Engineer: The target is a DUF1289 domain-containing protein from Ramlibacter algicola.

Target sequence: MIDAARHVQGEWPKVQALAADERVPSPCNDVCRIDLASGFCEGCLRTIDEVVGWGASSDEQKREVWEQLKLRADAIAGGRPHPSPLPEGEGGQP

Starting minibinder: SPRKLAYTIMNKVLYFYDKYLADNVENPKEVAKVMKSFIDFLLEAIREGKPSEEEIREKTEKFIEELGEVGELSEKTVEKMRKFLLSNQ

A model of the two together, with the target as the first chain:
Amino acid sequence: MIDAARHVQGEWPKVQALAADERVPSPCNDVCRIDLASGFCEGCLRTIDEVVGWGASSDEQKREVWEQLKLRADAIAGGRPHPSPLPEGEGGQP
Amino acid sequence: SPRKLAYTIMNKVLYFYDKYLADNVENPKEVAKVMKSFIDFLLEAIREGKPSEEEIREKTEKFIEELGEVGELSEKTVEKMRKFLLSNQ
């Protein structure tokens, strides 16, 4: 998870700098393995629902996903080198 | 084991979708529905350790066919997906 957090943090300024008409890039880092304990992808920190829904998402929705990735990355990098123990299923805990 | 196979296929499906299909498919909402239904099946298989590996492979083949129809994928793309998801039995 720490490598995914570093990746997201490194890409975030580029995503923030996108013009309104520029395509929002997929967060994919070619590591697409879901960590079942956290519910996050080990490469990009997306949940399964965020990955599956990416193609049907508007650019605004894609930017909202990136904002969540930034928050997750900061929590992981700021707190510990290990993944957050967040329960991802029902319950919706942040 | 059925759990390991389902987990492997799930991760491969997510990778293939994100890399090749998400921004390049005709019916993205319908494709997302087919994706979600199949991923939910795999998640249950991971949790329960069933059905058998053979049944998981059969369900994966049906998913590939359904996704190809709904997303209007070329035969070339469908075959690439089949090989990617099922090549390491």

Analyst: Every structure and change in binding here is predicted, not measured.

Engineer: Do N11D, L14F and K19E strengthen the binder's hold on the target?

Analyst: No, predicted binding gets much weaker. In the binder's first helix, D11 gains a salt bridge to target R33 but loses the hydrogen bond to target I34's backbone. F14 adds contact with target I48. E19 puts a negative charge beside target D30, where lysine formed a salt bridge, so repulsion may contribute.

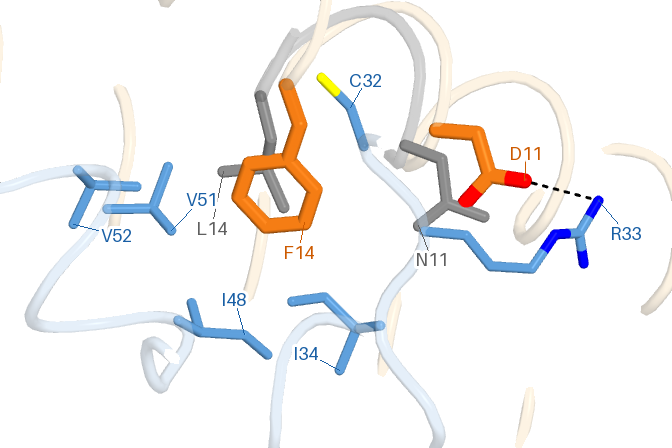
L14F and N11D near target R33, I34, I48 and V51, with old side chains gray, new ones orange and target residues blue. The close-ups each come from a single predicted structure, whose polar contacts are dashed; the text follows the consensus of the predictions, so the two can differ.

Engineer: Do D18W and I46W reduce affinity?

Analyst: Yes, predicted affinity falls sharply. W18 lies against target C28, D30 and C32 but gives up the salt bridge to target R46. W46, in the second helix, packs against target L36. Binder Y17 loses contact with target V51, so the added bulk may disturb the fit.

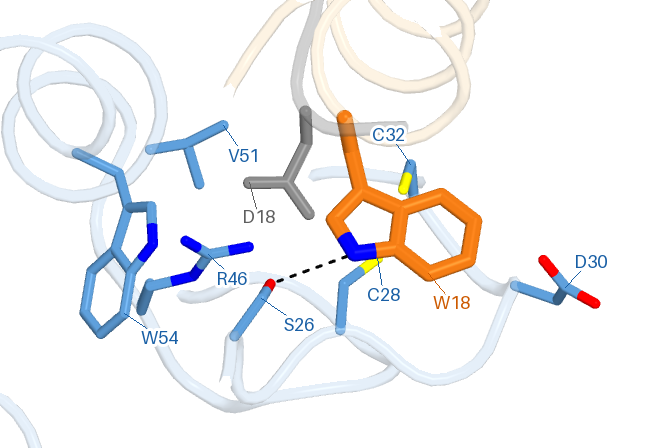
D18W near target S26, C28, D30, C32 and R46.

Engineer: Up, down or flat: binding after D18E and A32Y?

Analyst: Flat, by prediction. E18 keeps the charge, the hydrogen bond to target S26 and the bridge to target R46. Y32, in the second helix, rests on target V52 and G53, which alanine hardly reached. Lost contacts elsewhere, including binder D23's bridge to target K62, may offset that.

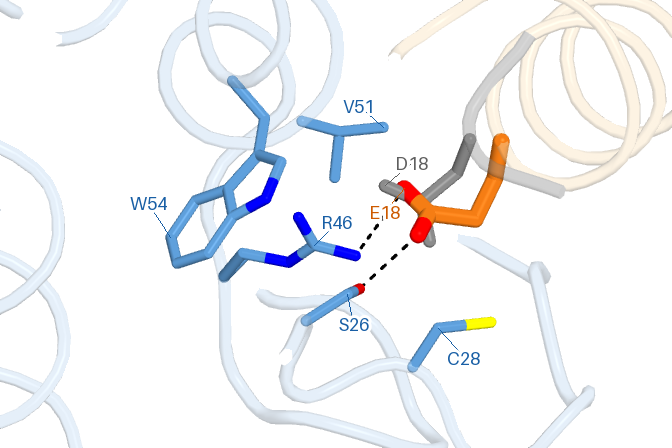
D18E near target S26, C28 and R46.

Engineer: What do A32E, E53K and E66R do to binding?

Analyst: They strengthen it in the prediction, and this becomes the working design. E32 reaches target V52 and G53, while binder K36 trades its bridge to target D49 for packing on that valine. K53 and R66, in the third helix, make no lasting target contact but raise the binder's net charge. Any of the three could be responsible.

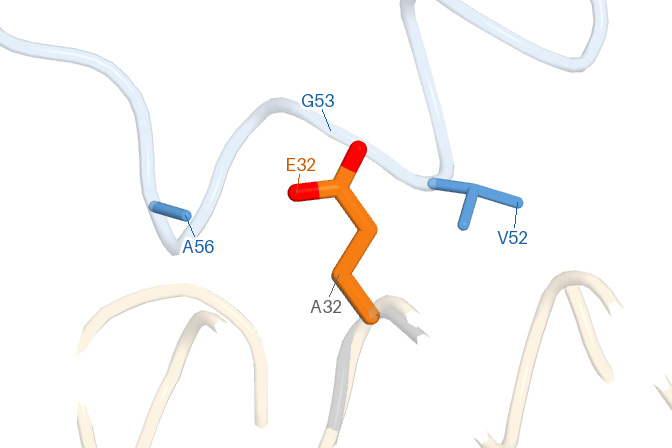
A32E near target V52, G53 and A56.

Engineer: Do T8E and D18S strengthen the hold?

Analyst: No, modelled binding stays roughly where it was. Position 8 has no stable target contact either way. S18 gives up the bonds to target S26 and R46 and sits against target C28, suggesting those bonds are dispensable. We keep the round 4 design.

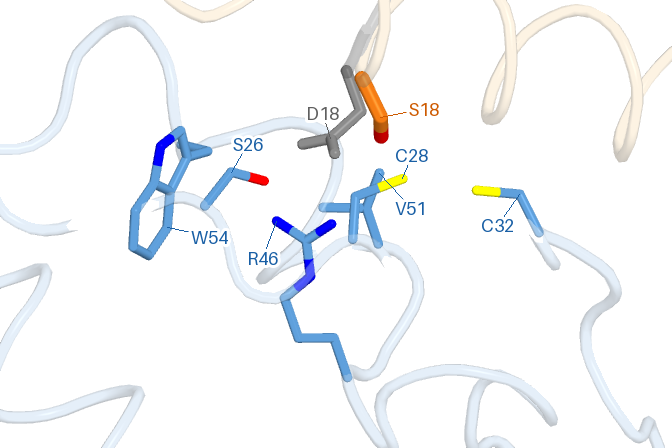
D18S near target S26, C28 and R46.

Engineer: Do Y17G, K29P and E32D reduce affinity?

Analyst: Yes, predicted affinity drops steeply. Y17 packed against target V51 and V52 and hydrogen-bonded to the backbone of target V52 and G55. Glycine does none of that. P29 loses a faint touch on target A56, and the shorter D32 only grazes the target. Glycine and proline may also destabilize their helices.

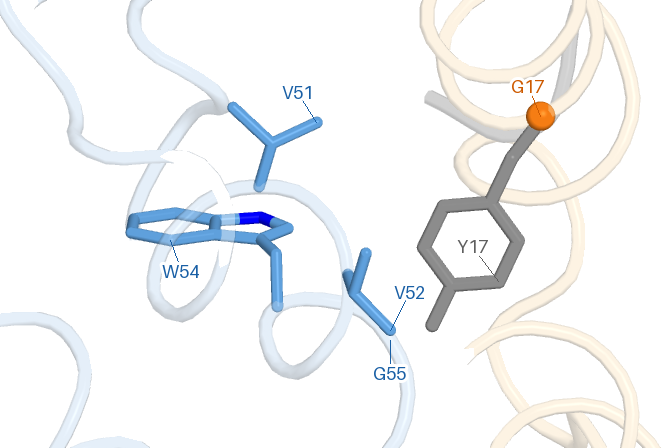
Y17G near target V51, V52 and G55.

Engineer: Up, down or flat after T77E and K83R?

Analyst: Predicted flat. Both lie in the binder's fourth helix, with no steady target contact before or after. Binder D23 loses a bridge to target R23 at no apparent cost.

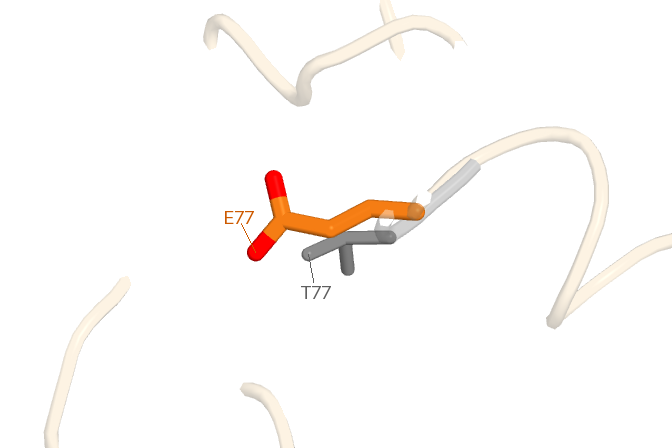
T77E, with no target residue close enough to draw.

Engineer: What do Y17F and L43Y do to binding?

Analyst: They greatly weaken it in the model. F17 still touches target V52 but loses target V51 and, lacking the hydroxyl, both backbone hydrogen bonds. Y43, in the second helix, abandons leucine's packing on target I48 and only brushes target L36. Either loss could matter.

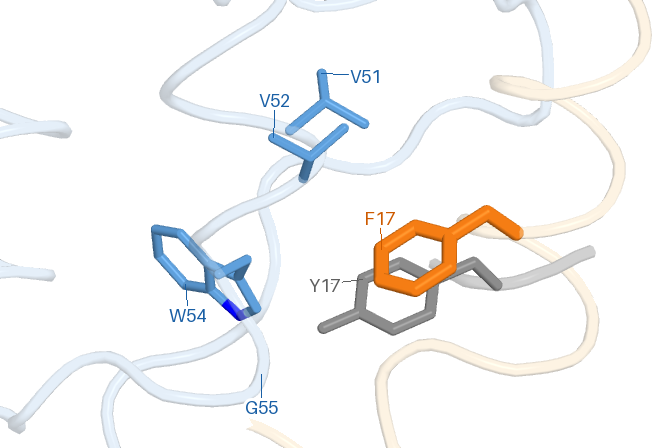
Y17F near target V51, V52 and G55.

Engineer: Do Y15K and K29N strengthen the hold?

Analyst: No, predicted binding is about the same. K15 keeps tyrosine's contact with target C32, though not with target D30, so a ring seems optional here. N29, like the lysine, just skims target A56. Neither mutation is kept.

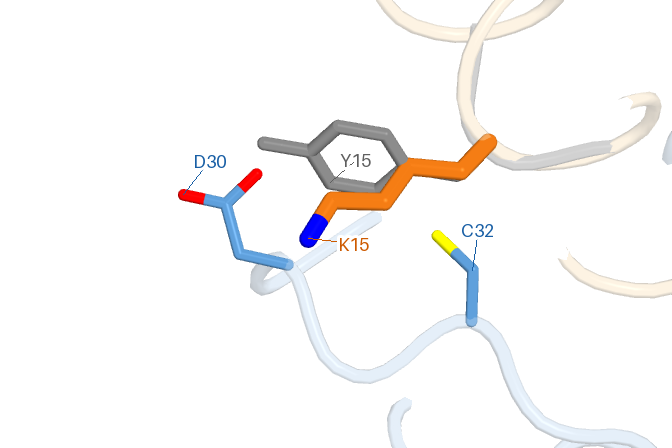
Y15K near target D30 and C32.

Engineer: Do Y17H and A22Y reduce affinity?

Analyst: Yes, computed affinity decreases a lot. H17 retains target V52 but loses target V51 and the backbone hydrogen bonds, perhaps because it is shorter than tyrosine. In the binder's loop, Y22 packs against target W54, which alanine scarcely touched, yet that evidently doesn't compensate.

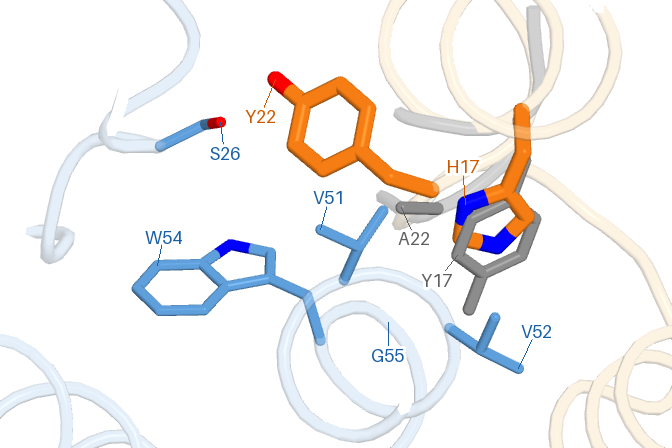
Y17H and A22Y near target V51, V52, W54 and G55.

Engineer: Up, down or flat after D18S and I39M?

Analyst: Up, by prediction, and both enter the working design. S18 again swaps its bonds to target S26 and R46 for contact with target C28. M39, in the second helix, packs on target I48 as isoleucine did. Since D18S with T8E was flat, flexible methionine may be fitting better, but neither mutation appears alone and the contacts don't explain the gain.

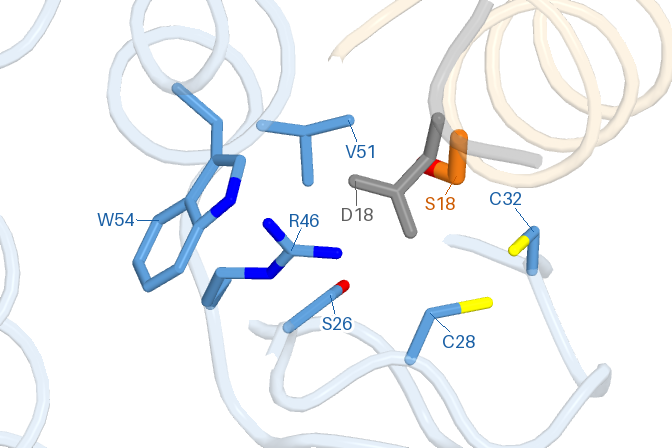
D18S near target S26, C28 and R46.

Engineer: What do Y15T, K19Y and K36Y do to binding?

Analyst: They weaken predicted binding. T15 trades tyrosine's packing for a hydrogen bond to target C32's backbone. Y36 keeps target V52 and adds packing and a hydrogen bond at target D49's backbone. Y19 lies against target C28 and D30 but cannot form lysine's salt bridge, a loss shared with round 1 and a possible cause.

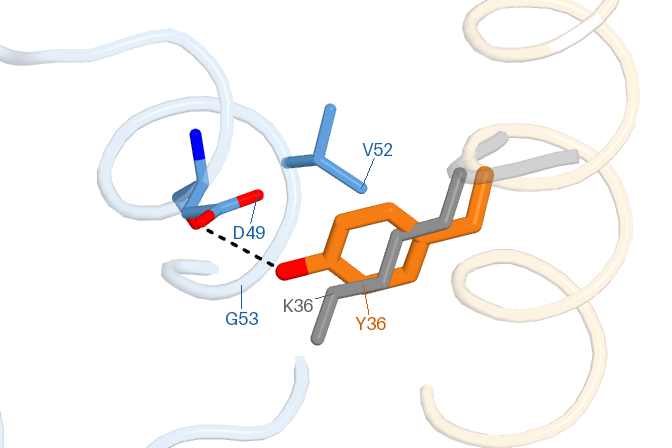
K36Y near target D49, V52 and G53.

Engineer: Do Y7N and M39A strengthen the hold?

Analyst: No, modelled binding gets weaker. N7 loses tyrosine's packing on target R33 and L36 and its hydrogen bond to target I34's backbone. Binder M10 and N11 also let go of that isoleucine, and A39 hardly reaches target I48. Both smaller side chains probably leave hydrophobic surface uncovered.

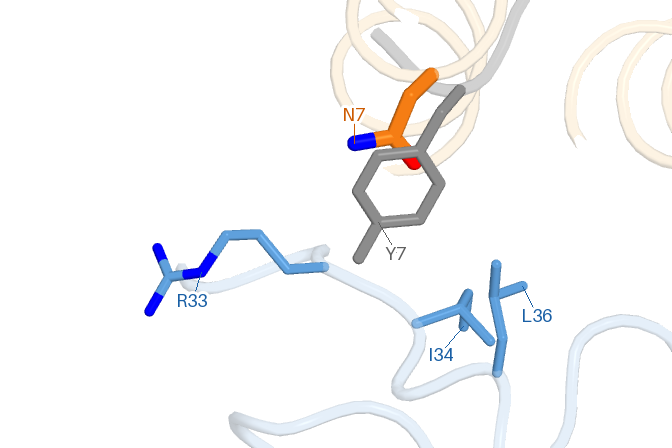
Y7N near target R33, I34 and L36.

Engineer: Do Y17H and A22Y reduce affinity now that the working design has S18 and M39?

Analyst: Yes, predicted affinity decreases, though less sharply than in round 10. Y22 packs on target W54 and this time adds a backbone-to-backbone hydrogen bond with target G55. H17 still lacks tyrosine's hydrogen bonds and its contact with target V51, the likelier source of the loss.

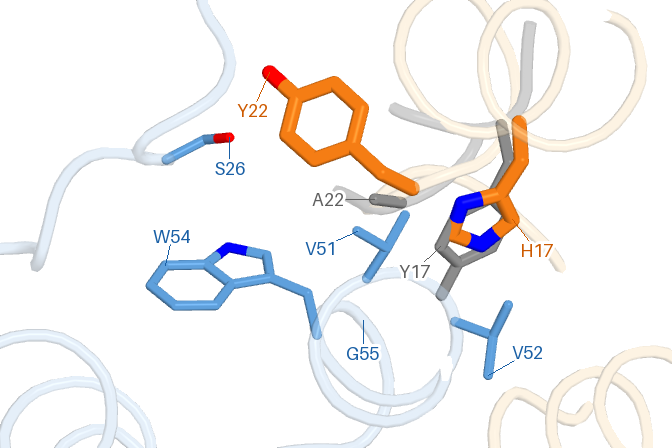
Y17H and A22Y near target V51, V52, W54 and G55.

Engineer: Up, down or flat after N11Q, L14F and M39F?

Analyst: Far down, in the prediction. Q11 preserves the hydrogen bond to target I34. F14 spreads onto target C32, R33 and C41, and F39 adds target V52. However, binder Y7 loses its hydrogen bond and binder M10 leaves target I48. The rings may be pushing the first helix out of place.

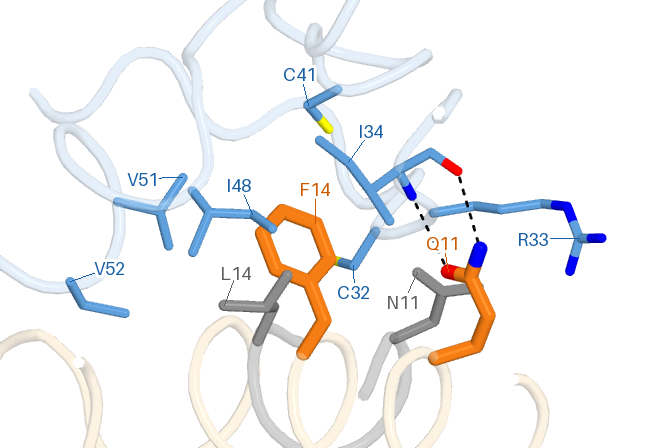
L14F and N11Q near target C32, R33, I34, C41, I48 and V51.

Engineer: What do N11V, L14F and S18M do to binding?

Analyst: They are predicted to weaken it severely. V11 has no amide to bond with target I34's backbone and loses target R33 too. M18 extends from target C28 to C32, R46 and V51. F14 touches the same target residues as leucine, so its contacts show no defect, although every round containing it has fared much worse.

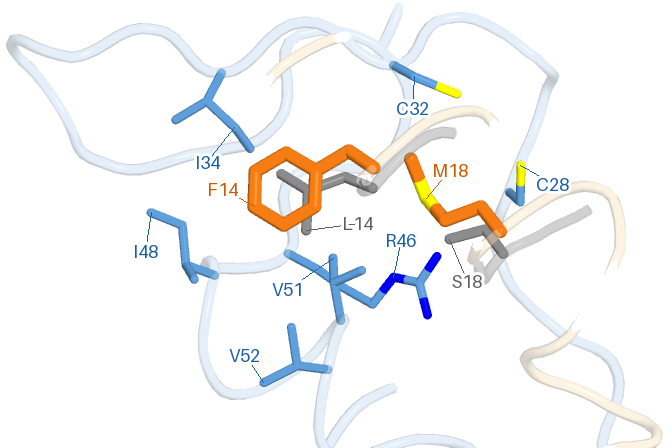
L14F and S18M near target C28, C32, I34, R46, I48 and V51.

Engineer: Do L14H and L43F strengthen the hold?

Analyst: No, predicted binding gets far weaker. H14 keeps target V51 but leaves target I34 and I48 for C32 and C41, and a polar ring probably suits this greasy patch poorly. F43 loses target I48, as tyrosine did at that position.

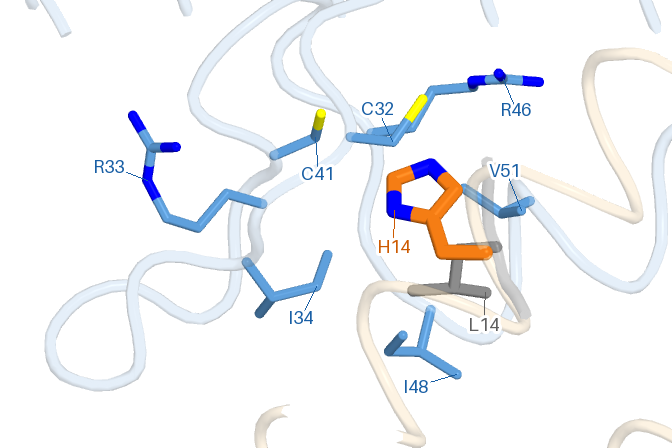
L14H near target C32, I34, C41, I48 and V51.

Engineer: Which design comes out best overall?

Analyst: The one from round 11, carrying D18S, A32E, I39M, E53K and E66R. It is predicted to bind far better than the start, with a confidently modelled interface.

Final sequence: SPRKLAYTIMNKVLYFYSKYLADNVENPKEVEKVMKSFMDFLLEAIREGKPSKEEIREKTEKFIERLGEVGELSEKTVEKMRKFLLSNQ

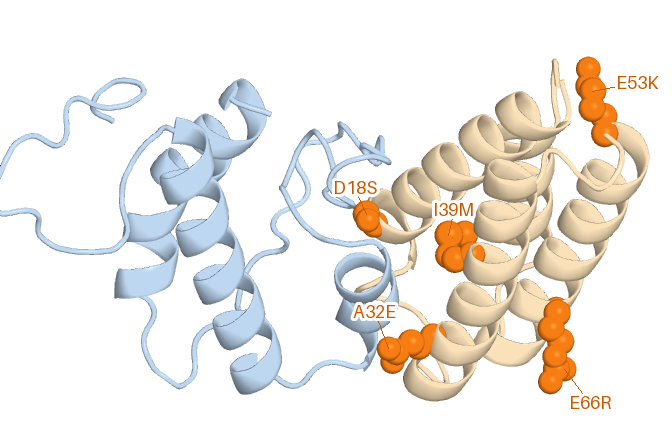
The final complex, with the target pale blue, the binder pale orange and side chains that differ from the start as orange spheres.

Engineer: What does this target want from a binder?

Analyst: The predictions favor covering target I34, I48, V51 and V52 with non-aromatic hydrophobic side chains: binder M10, L14, M35, M39 and L43. They also favor hydrogen bonds to the target's backbone, from binder Y7 and N11 to I34 and from binder Y17 to V52 and G55. Binder K19 supplies a positive partner for target D30. Binder positions 15, 18 and 32 seem more tolerant, with serine at 18 and glutamate at 32 in the best design.

Because mutations came in groups, the cautions are inferences. Avoid rings at binder positions 14 and 43, replacing Y17, shrinking 7 and 39 together, and removing the positive charge at 19. Extra contacts from bulky side chains often accompany weaker predicted binding when existing ones are lost.